# Minibinder mutations against FlgD

The target was the basal-body rod modification protein FlgD from Gammaproteobacteria.

Target sequence: MELSATTTAATNQVSSQAARDSALSEDPSQSLDQTDFLKLMIAQVKNQDPFEPMDNGEFIGQMAQFSSVDGIKKMSTNLDEMAKSFQQGQGLQAATLVGRQVIAPTSAAILTAGQPVIGQVDLPGSTSSLVVEVKDAYGSVVRTMDLGIQKKGVVPFSWDGKNSEGVMQPDGSYYTAVKGNLSDKEGESTLSTEMAITVASVAVGSGTAEPQLFLKDGTKIGLSDVKQIN

Starting binder sequence: SLEKYEEKKKKLLPEIGIVAGELIKQIEDLRKEGDEISAIKAFQASLALIKFLKAAADALLEVEKAEQREKIRQAAER

Predicted complex (target, then binder):
Amino acid sequence: MELSATTTAATNQVSSQAARDSALSEDPSQSLDQTDFLKLMIAQVKNQDPFEPMDNGEFIGQMAQFSSVDGIKKMSTNLDEMAKSFQQGQGLQAATLVGRQVIAPTSAAILTAGQPVIGQVDLPGSTSSLVVEVKDAYGSVVRTMDLGIQKKGVVPFSWDGKNSEGVMQPDGSYYTAVKGNLSDKEGESTLSTEMAITVASVAVGSGTAEPQLFLKDGTKIGLSDVKQIN
Amino acid sequence: SLEKYEEKKKKLLPEIGIVAGELIKQIEDLRKEGDEISAIKAFQASLALIKFLKAAADALLEVEKAEQREKIRQAAER
């Protein structure tokens, strides 16, 4: 069962499989077990307060009707109305990111007048040598930063826009490349970077898709793949 | 003959609980981060949870409707 990999897919699969199982009959005597599961689910959801306007009392009241066809139908209708209300707010929440920087899985770096280029690498293991290269649009290395020995985890780096001789480079597009010797591999590995990059626009797709962010480097990425700058 | 509907509910309810619990934990972890992007992600995860609970309610509804129809059929045979 792949329930944890795709919440929307797992939801649709459970609903579809149950709906197609029409030939079975069962004894309804276990209403206490149903109530116990639903109470647990409600208690877990109560910590999620930003859901207003449906309060927990109204939701619990609908769950108390769970033992009848009419009660379950009312609960399903209320949940559908909540989903529609949340979906209408989805784009507004994501739109607050327009014009802001986020940490995204990209090697793109945009140098703008006096602003440092900020990035990081999430190391899967310790390394004896970690090196960040900054390349211009022609592929030439303009700066090499030796970060040395690093432990597993997030390693931040910052480029001030100067080449190896201390000369400020032109505003524009640059690229980062990170290389390191991982403790459980022979030889040098090329590592993926995450860069601070400005969100140019946001799109909310129809159906099941999460909000998509269009970044200033021209790439598109889902909200789930970005992080806050620390 | 009604036993099969109870078996379906006994299978379905624990699976609903597992998936809902995983979603709730994701929302809690995101809210603990305290930053604005994590809060927006928590909002999206809350939408996923609500949609899942809706689908779970619909699945249970179909089982209960089928059981109700079978009870009516059995009563009419007397």
């Amino acid at each position: 069962m792949e329930l944890s990999a795709t919440t929307t897919a797992a939801t649709n699969q459970v609903s579809s499989q149950a709906a197609r199982d029409s030939a079975l009959s069962e004894d309804p005597s276990q209403s206490l077990d149903q109530t116990d599961f639903l109470k647990l689910m409600i208690a877990q959801v109560k910590n999620q307060d930003p859901f207003e306007p449906m309060d927990n009392g109204e939701f619990i009241g609908q769950m108390a009707q769970f033992s009848s066809v009419d009660g379950i139908k009312k609960m399903s209708t209320n949940l559908d109305e909540m989903a529609k209300s949340f979906q209408q707010g989805q784009g507004l929440q994501a739109a607050t990111l327009v014009g802001r920087q986020v940490i995204a899985p990209t090697s793109a770096a945009i140098l703008t007048a006096g602003q440092p280029v900020i990035g990081q690498v999430d190391l899967p293991g310790s390394t004896s040598s970690l090196v960040v290269e900054v390349k211009d649009a022609y592929g030439s290395v303009v700066r090499t930063m030796d970060l040395g020995i690093q432990k597993k985890g997030v390693v931040p780096f910052s480029w001030d826009g100067k080449n190896s001789e201390g000369v400020m480079q032109p505003d524009g597009s640059y690229y980062t490349a990170v290389k390191g010797n991982l403790s459980d591999k022979e030889g040098e590995s090329t590592l993926s970077t995450e860069m601070a990059i400005t969100v140019a626009s946001v799109a909310v797709g129809s159906g099941t898709a999460e909000p998509q962010l269009f970044l200033k480097d021209g790439t598109k990425i889902g909200l789930s793949d970005v992080k806050q700058i620390n | 003959s009604l036993e099969k509907y109870e078996e379906k509910k006994k299978k379905l309810l624990p699976e609903i609980g597992i998936v809902a619990g995983e979603l709730i934990k994701q929302i809690e972890d995101l809210r603990k981060e305290g930053d604005e992007i994590s809060a927006i992600k928590a909002f999206q995860a809350s939408l996923a949870l609500i949609k899942f609970l809706k689908a779970a309610a619909d699945a249970l509804l179909e089982v209960e409707k089928a059981e109700q129809r079978e009870k009516i059929r059995q009563a009419a045979e007397r």

All structures here were modeled, so every effect on binding is a prediction rather than a measurement.

## Y to R at position 5

The starting design served as the first reference. Its Y5, in helix 1, had no lasting contact with the target. The candidate with R there was inferior by the score. R5 found no partner either, and although the binder moved somewhat, the contacts did not explain the loss.

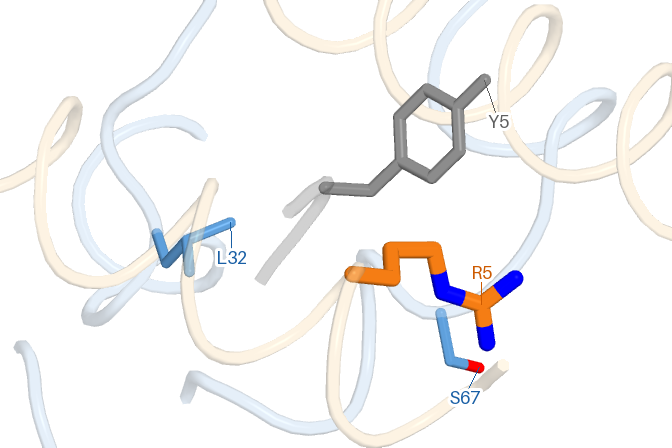
Y to R at position 5 with target L32 and S67, showing the old side chain in gray (overlaid on the new pose), the new one in orange and target residues in blue. Only one of the repeated predictions is pictured each time, with dashes for its possible hydrogen bonds; the text follows the consensus of the predictions, so the two can differ.

## A to K at position 55, D to E at position 58

In helix 2, binder A55 made no regular contact, while D58 hydrogen-bonded to target S76. This candidate was expected to be a much weaker binder. It could not be placed reliably on the target. The longer E58 may have suited S76 poorly, but K55 could also have been responsible.

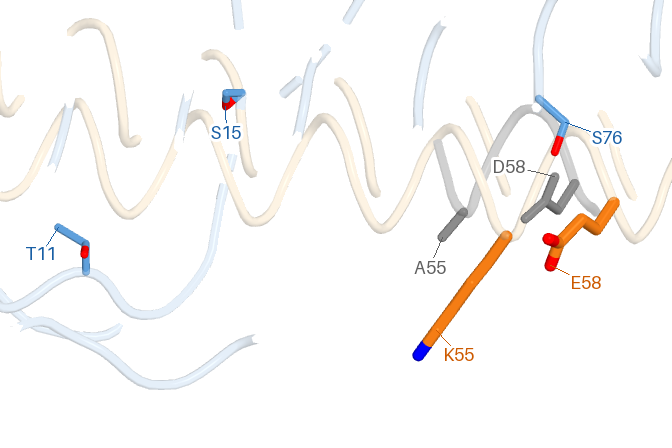
A to K at position 55 and D to E at position 58, with target T11, S15 and S76.

## K to R at position 41

Binder K41, in helix 2, lay against target L223 and S224 and hydrogen-bonded to the backbone of V226. By the score, R was superior, and this candidate became the reference.

R41 bonded to the backbones of target L223, S224 and V226. Its broad guanidinium group can donate to several carbonyls at once, which probably explained the gain. As the binder resettled, its E36 and I37 met target I229. Binder D35 lost its contact with target Q228, I37 its backbone bond to Q228, and I40 its contact with target L97.

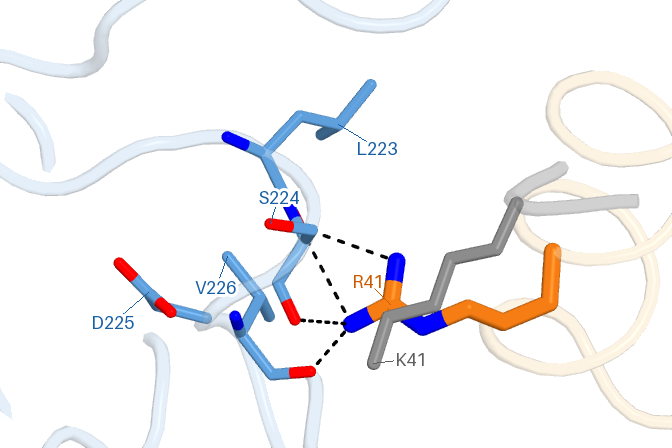
K to R at position 41, with target L223, S224, D225 and V226.

## E to V at position 36, I to V at position 37

Near the start of helix 2, binder E36 formed a salt bridge with target R100 and touched I229, while binder I37 rested on target V226 and I229. The double mutation proved far inferior by the score. Both valines bonded to target Q228 through backbone, but the salt bridge and I229 contacts vanished, and binder L47 slipped off target F86 and Q87. Lost charge, shorter reach or both may have mattered.

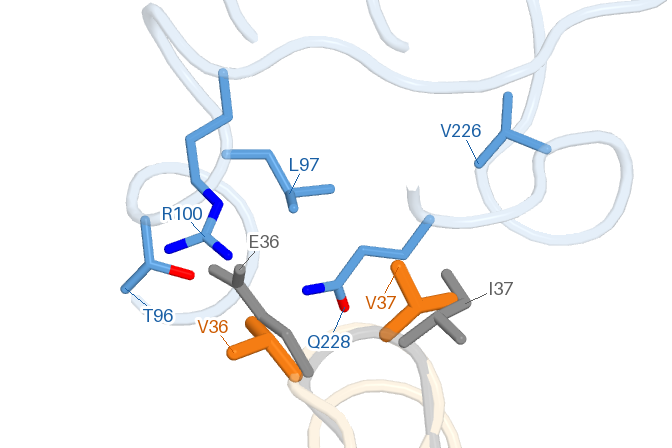
E to V at position 36 and I to V at position 37, with target R100, V226 and Q228.

## R to Y at position 31

Binder R31, in helix 1, did not consistently reach the target. A much weaker binder was predicted with Y in its place. The binding arrangement changed, and Y31 only grazed target A10, T11 and I42, which left the size of the loss unexplained.

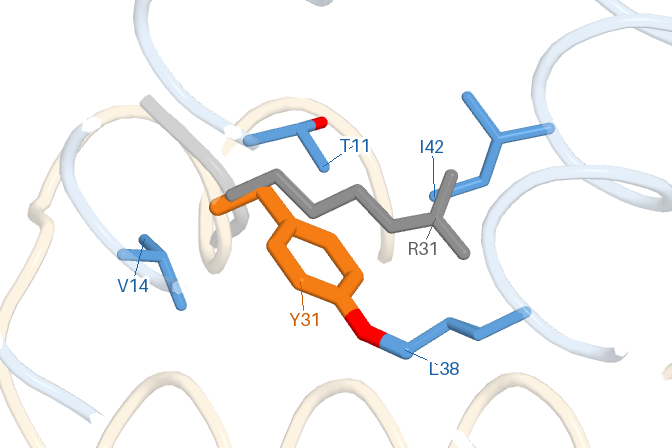
R to Y at position 31, with target T11, V14, L38 and I42.

## I to L at position 37, E to V at position 64

Binder I37 touched target V226 and I229, and E64, far along helix 2, touched target I72. The candidate was expected to be a stronger binder, so both mutations entered the reference. With some repositioning, L37 kept the I229 contact and V64 stayed against I72. Valine may have suited that nonpolar neighbor better than a charged glutamate, though neither mutation was tested alone.

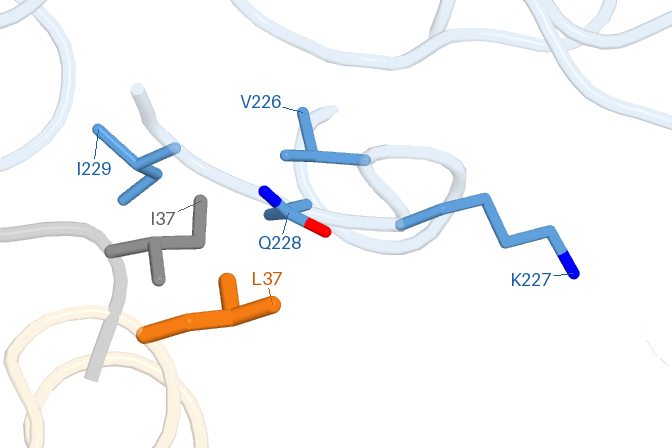
I to L at position 37, with target V226, K227, Q228 and I229.

## A to T at position 45

Binder A45, in helix 2, had no persistent partner on the target. Replacing it gave a candidate far inferior by the score. T45 gained no contact, and the binder docked differently. Threonine's branched side chain is less suited to a helix, which may have contributed.

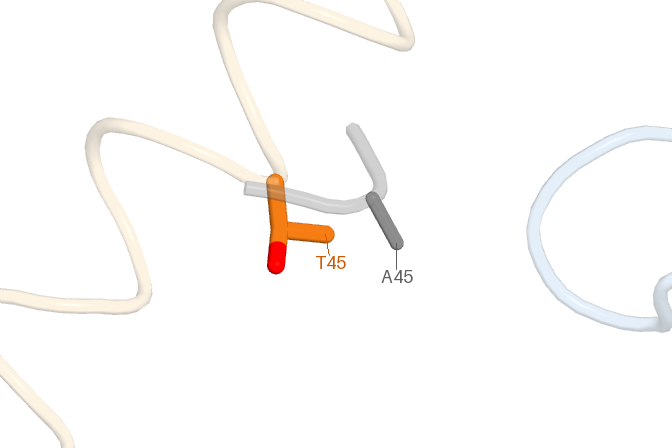
A to T at position 45, with no target residue near enough to draw.

## I to W at position 18, D to H at position 58

Binder I18, in helix 1, touched target M54, and binder D58 bonded to target S76. The prediction was for a much weaker binder. W18 lay against target A19, R20 and A23, H58 merely brushed target E2, and binder K54 no longer rested against S76. Both replacements of D58 had now accompanied large losses, suggesting that its bond mattered, but each came with another mutation.

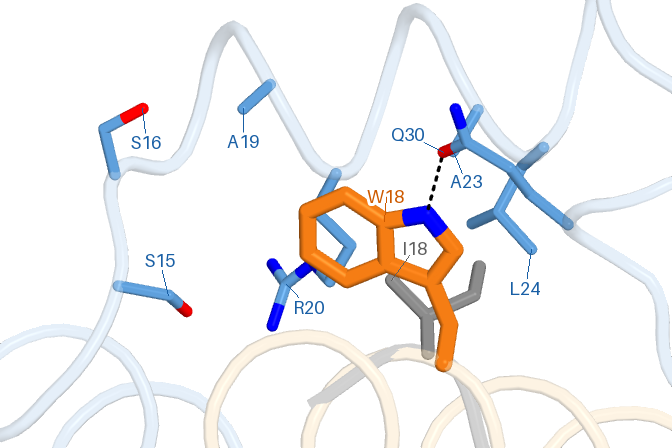
I to W at position 18, with target A19, R20 and A23.

## R to K at position 41, F to Y at position 43

Binder R41 held the target backbone at L223, S224 and V226, while F43, also in helix 2, nestled against target F86, G89, Q90 and Q93. This pair was inferior by the score. Y43 kept those neighbors and added a hydrogen bond to the F86 backbone, but K41 only skimmed V226. The lost arginine bonds probably outweighed anything tyrosine offered.

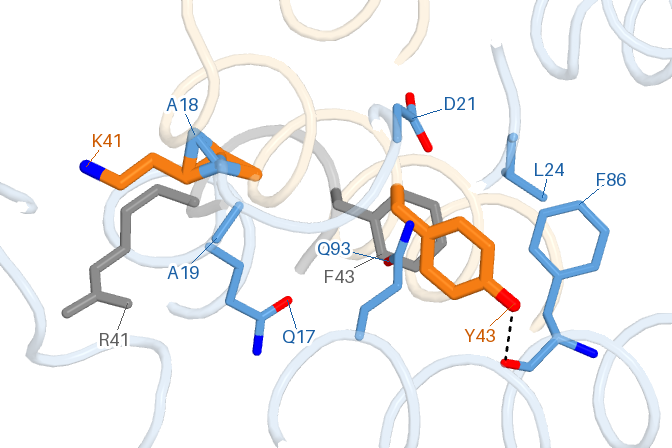
R to K at position 41 and F to Y at position 43, with target F86 and Q93.

## E to D at position 28, R to M at position 41

Binder E28, in helix 1, had no regular contact, whereas R41 bonded along the target backbone. The resulting candidate was expected to bind much more weakly. D28 remained unengaged, and M41 touched target S224 without hydrogen bonds. Binder Q44 also switched its bond from target E210 to Q90. Methionine's lack of side-chain donors was the likelier cause, although D28 could not be excluded.

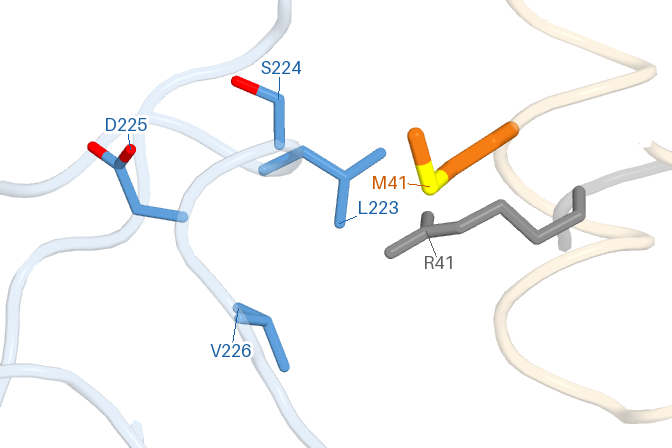
R to M at position 41, with target L223, S224, D225 and V226.

## R to K at position 41

Here binder R41, with its bonds to target L223, S224 and V226, was the only residue changed. The score placed this candidate far below the reference. K41 retained just the V226 bond, implying that positive charge alone could not replace arginine's spread of donors. The milder loss when Y43 accompanied K41 hinted that tyrosine had partly compensated.

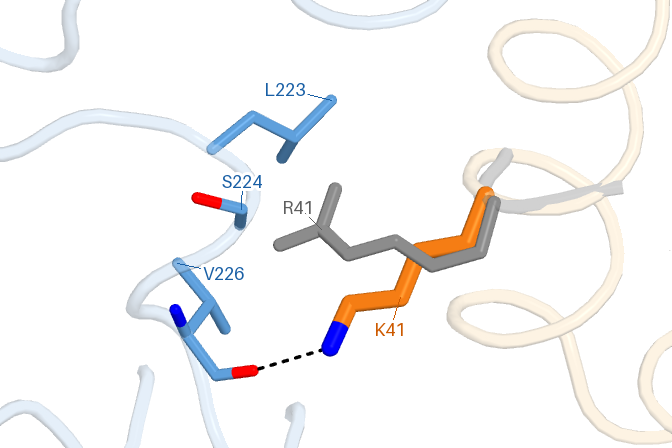
R to K at position 41, with target L223, S224 and V226.

## A to L at position 56, A to G at position 57

In helix 2, binder A56 had no stable contact and A57 sat against target S76. Mutating both gave a much weaker predicted binder. In the altered arrangement, L56 found no partner and G57 scarcely reached target I72. Glycine removed the methyl group facing S76 and may have loosened the helix, though L56 might have contributed too.

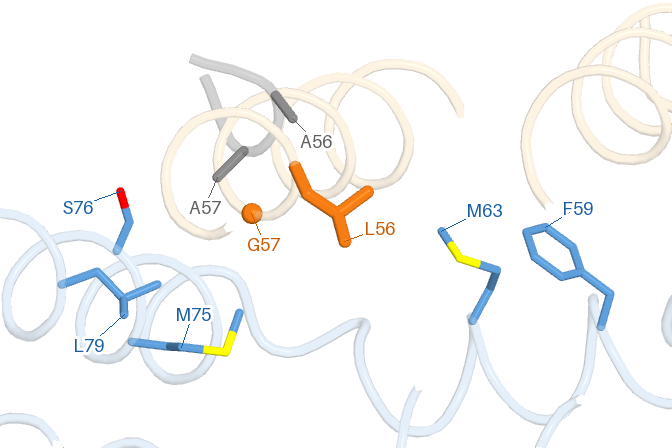
A to L at position 56 and A to G at position 57, with target M75, S76 and L79.

## K to I at position 54, L to V at position 61

Along helix 2, binder K54 bonded to target S76 and lay beside L79 and D80, while binder L61 covered target V69, I72 and K73. By the score, the candidate was far inferior. No trustworthy placement emerged. Isoleucine could not supply lysine's hydrogen bond or charge, and valine had less reach than leucine, so either might have undone the fit.

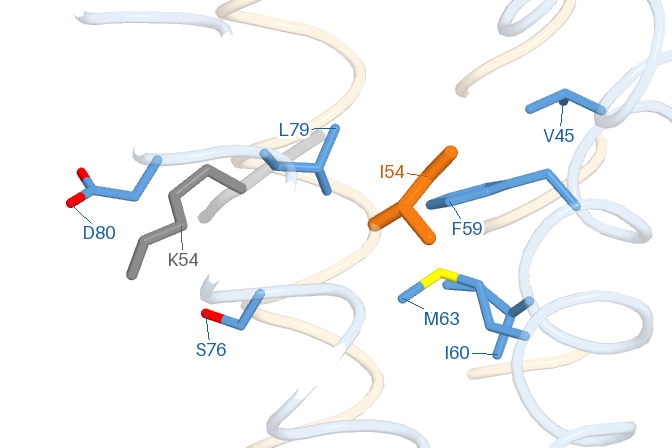
K to I at position 54, overlaid on the earlier pose, with target S76, L79 and D80.

## L to K at position 13, R to S at position 41

Binder L13, in helix 1, touched target I60, and R41 gripped the target backbone. Much weaker binding was expected of this candidate. K13 hardly met target Q34, and S41 had no lasting contact. Binder E36 also left target I229, and binder L47 left target F86. Serine was probably too short to bridge the backbone, while K13 put a charge at a formerly nonpolar contact.

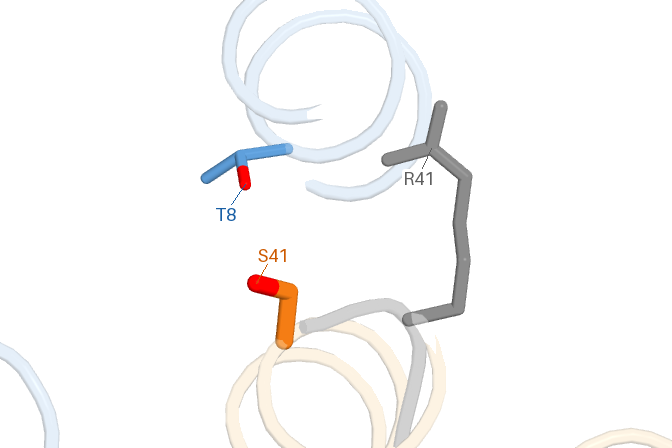
R to S at position 41, with target T8.

## I to N at position 50, L to I at position 53

Midway along helix 2, binder I50 fitted among target L38, L79, M82, A83 and F86, and binder L53 touched target L79. The candidate came out far inferior by the score. Its position on the target was uncertain. A polar asparagine plausibly clashed with this hydrophobic patch, but its effect was not separated from that of I53.

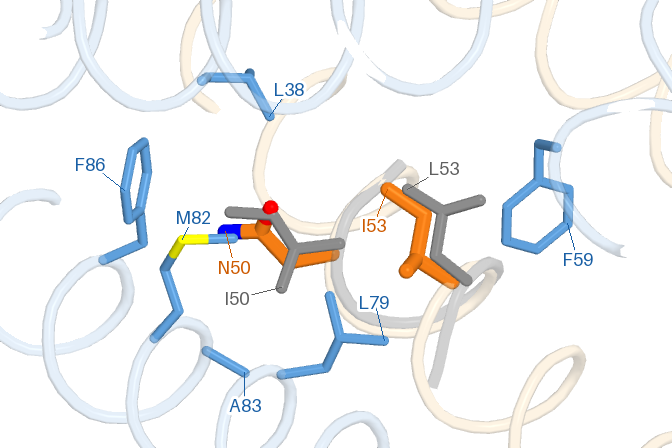
I to N at position 50 and L to I at position 53, overlaid on the earlier pose, with target L79, M82, A83 and F86.

## L to F at position 60

Binder L60, in helix 2, leaned on target I72. With F, the candidate was expected to be a weaker binder. F60 still touched I72, and the binder moved somewhat. The ring apparently added bulk without gaining a partner.

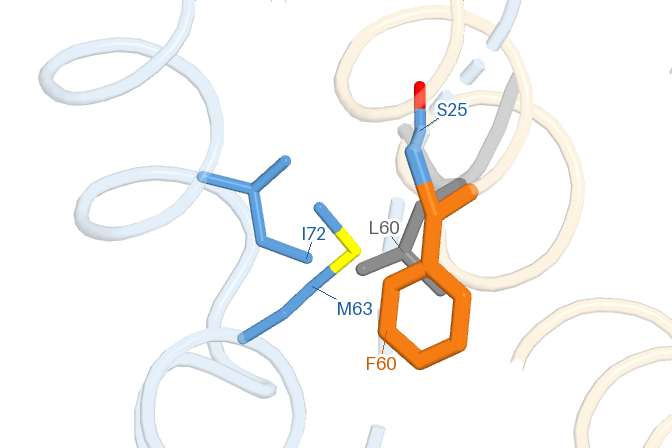
L to F at position 60, with target S25, M63 and I72.

## P to A at position 14, K to R at position 51

Binder P14, in helix 1, had no consistent contact, and K51, in helix 2, only brushed target A83, Q87, G207 and T208. This candidate was superior by the score and became the reference. In a new binding arrangement, R51 hydrogen-bonded to target Q87 and the backbone of T208, while A14 remained unengaged. Arginine may have bridged the target's helix and loop, and removing proline may have steadied helix 1. Their separate contributions were unknown.

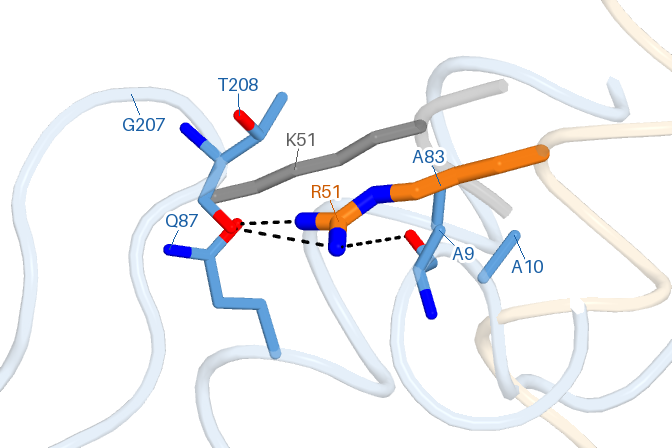
K to R at position 51, with target A83, Q87, G207 and T208.

## The resulting design

The best design overall carried A14, L37, R41, R51 and V64. It was expected to be a much stronger binder than the starting design, and its interface was modeled with confidence.

Final binder sequence: SLEKYEEKKKKLLAEIGIVAGELIKQIEDLRKEGDELSAIRAFQASLALIRFLKAAADALLEVVKAEQREKIRQAAER

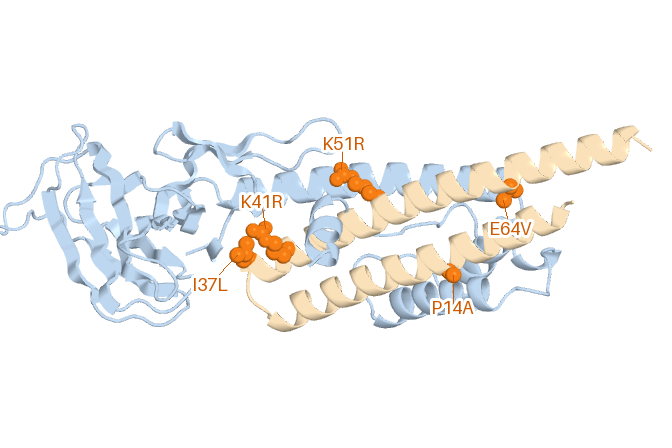
The final complex, with the target in pale blue, the binder in pale orange and the mutated side chains as orange spheres.

## What the predictions favored

Helix 2 carried most of the interface. The clearest preference was for R at binder position 41, bonding to the target backbone at L223, S224 and V226. Other polar links joined binder E36 to target R100, Q44 to target E210, R51 to target Q87 and T208, and K54 and D58 to target S76.

The remaining surface mainly suited hydrophobic side chains. Binder F43, L47, I50 and L53 covered the target helix from L79 to Q93. Binder L60, L61 and V64 surrounded target I72, and binder L37 met target V226 and I229. Small alanines at binder positions 45 and 57 sat against target T7 and S76.

The predictions argued against replacing binder R41, even with K, and against T45, F60, R5 and Y31, so positions without lasting contacts were not necessarily free to vary. With less certainty, because those mutations came in pairs, they also disfavored a polar residue at 50, glycine at 57, shorter side chains at 37 and 61, and losing the polar groups of E36, K54 or D58.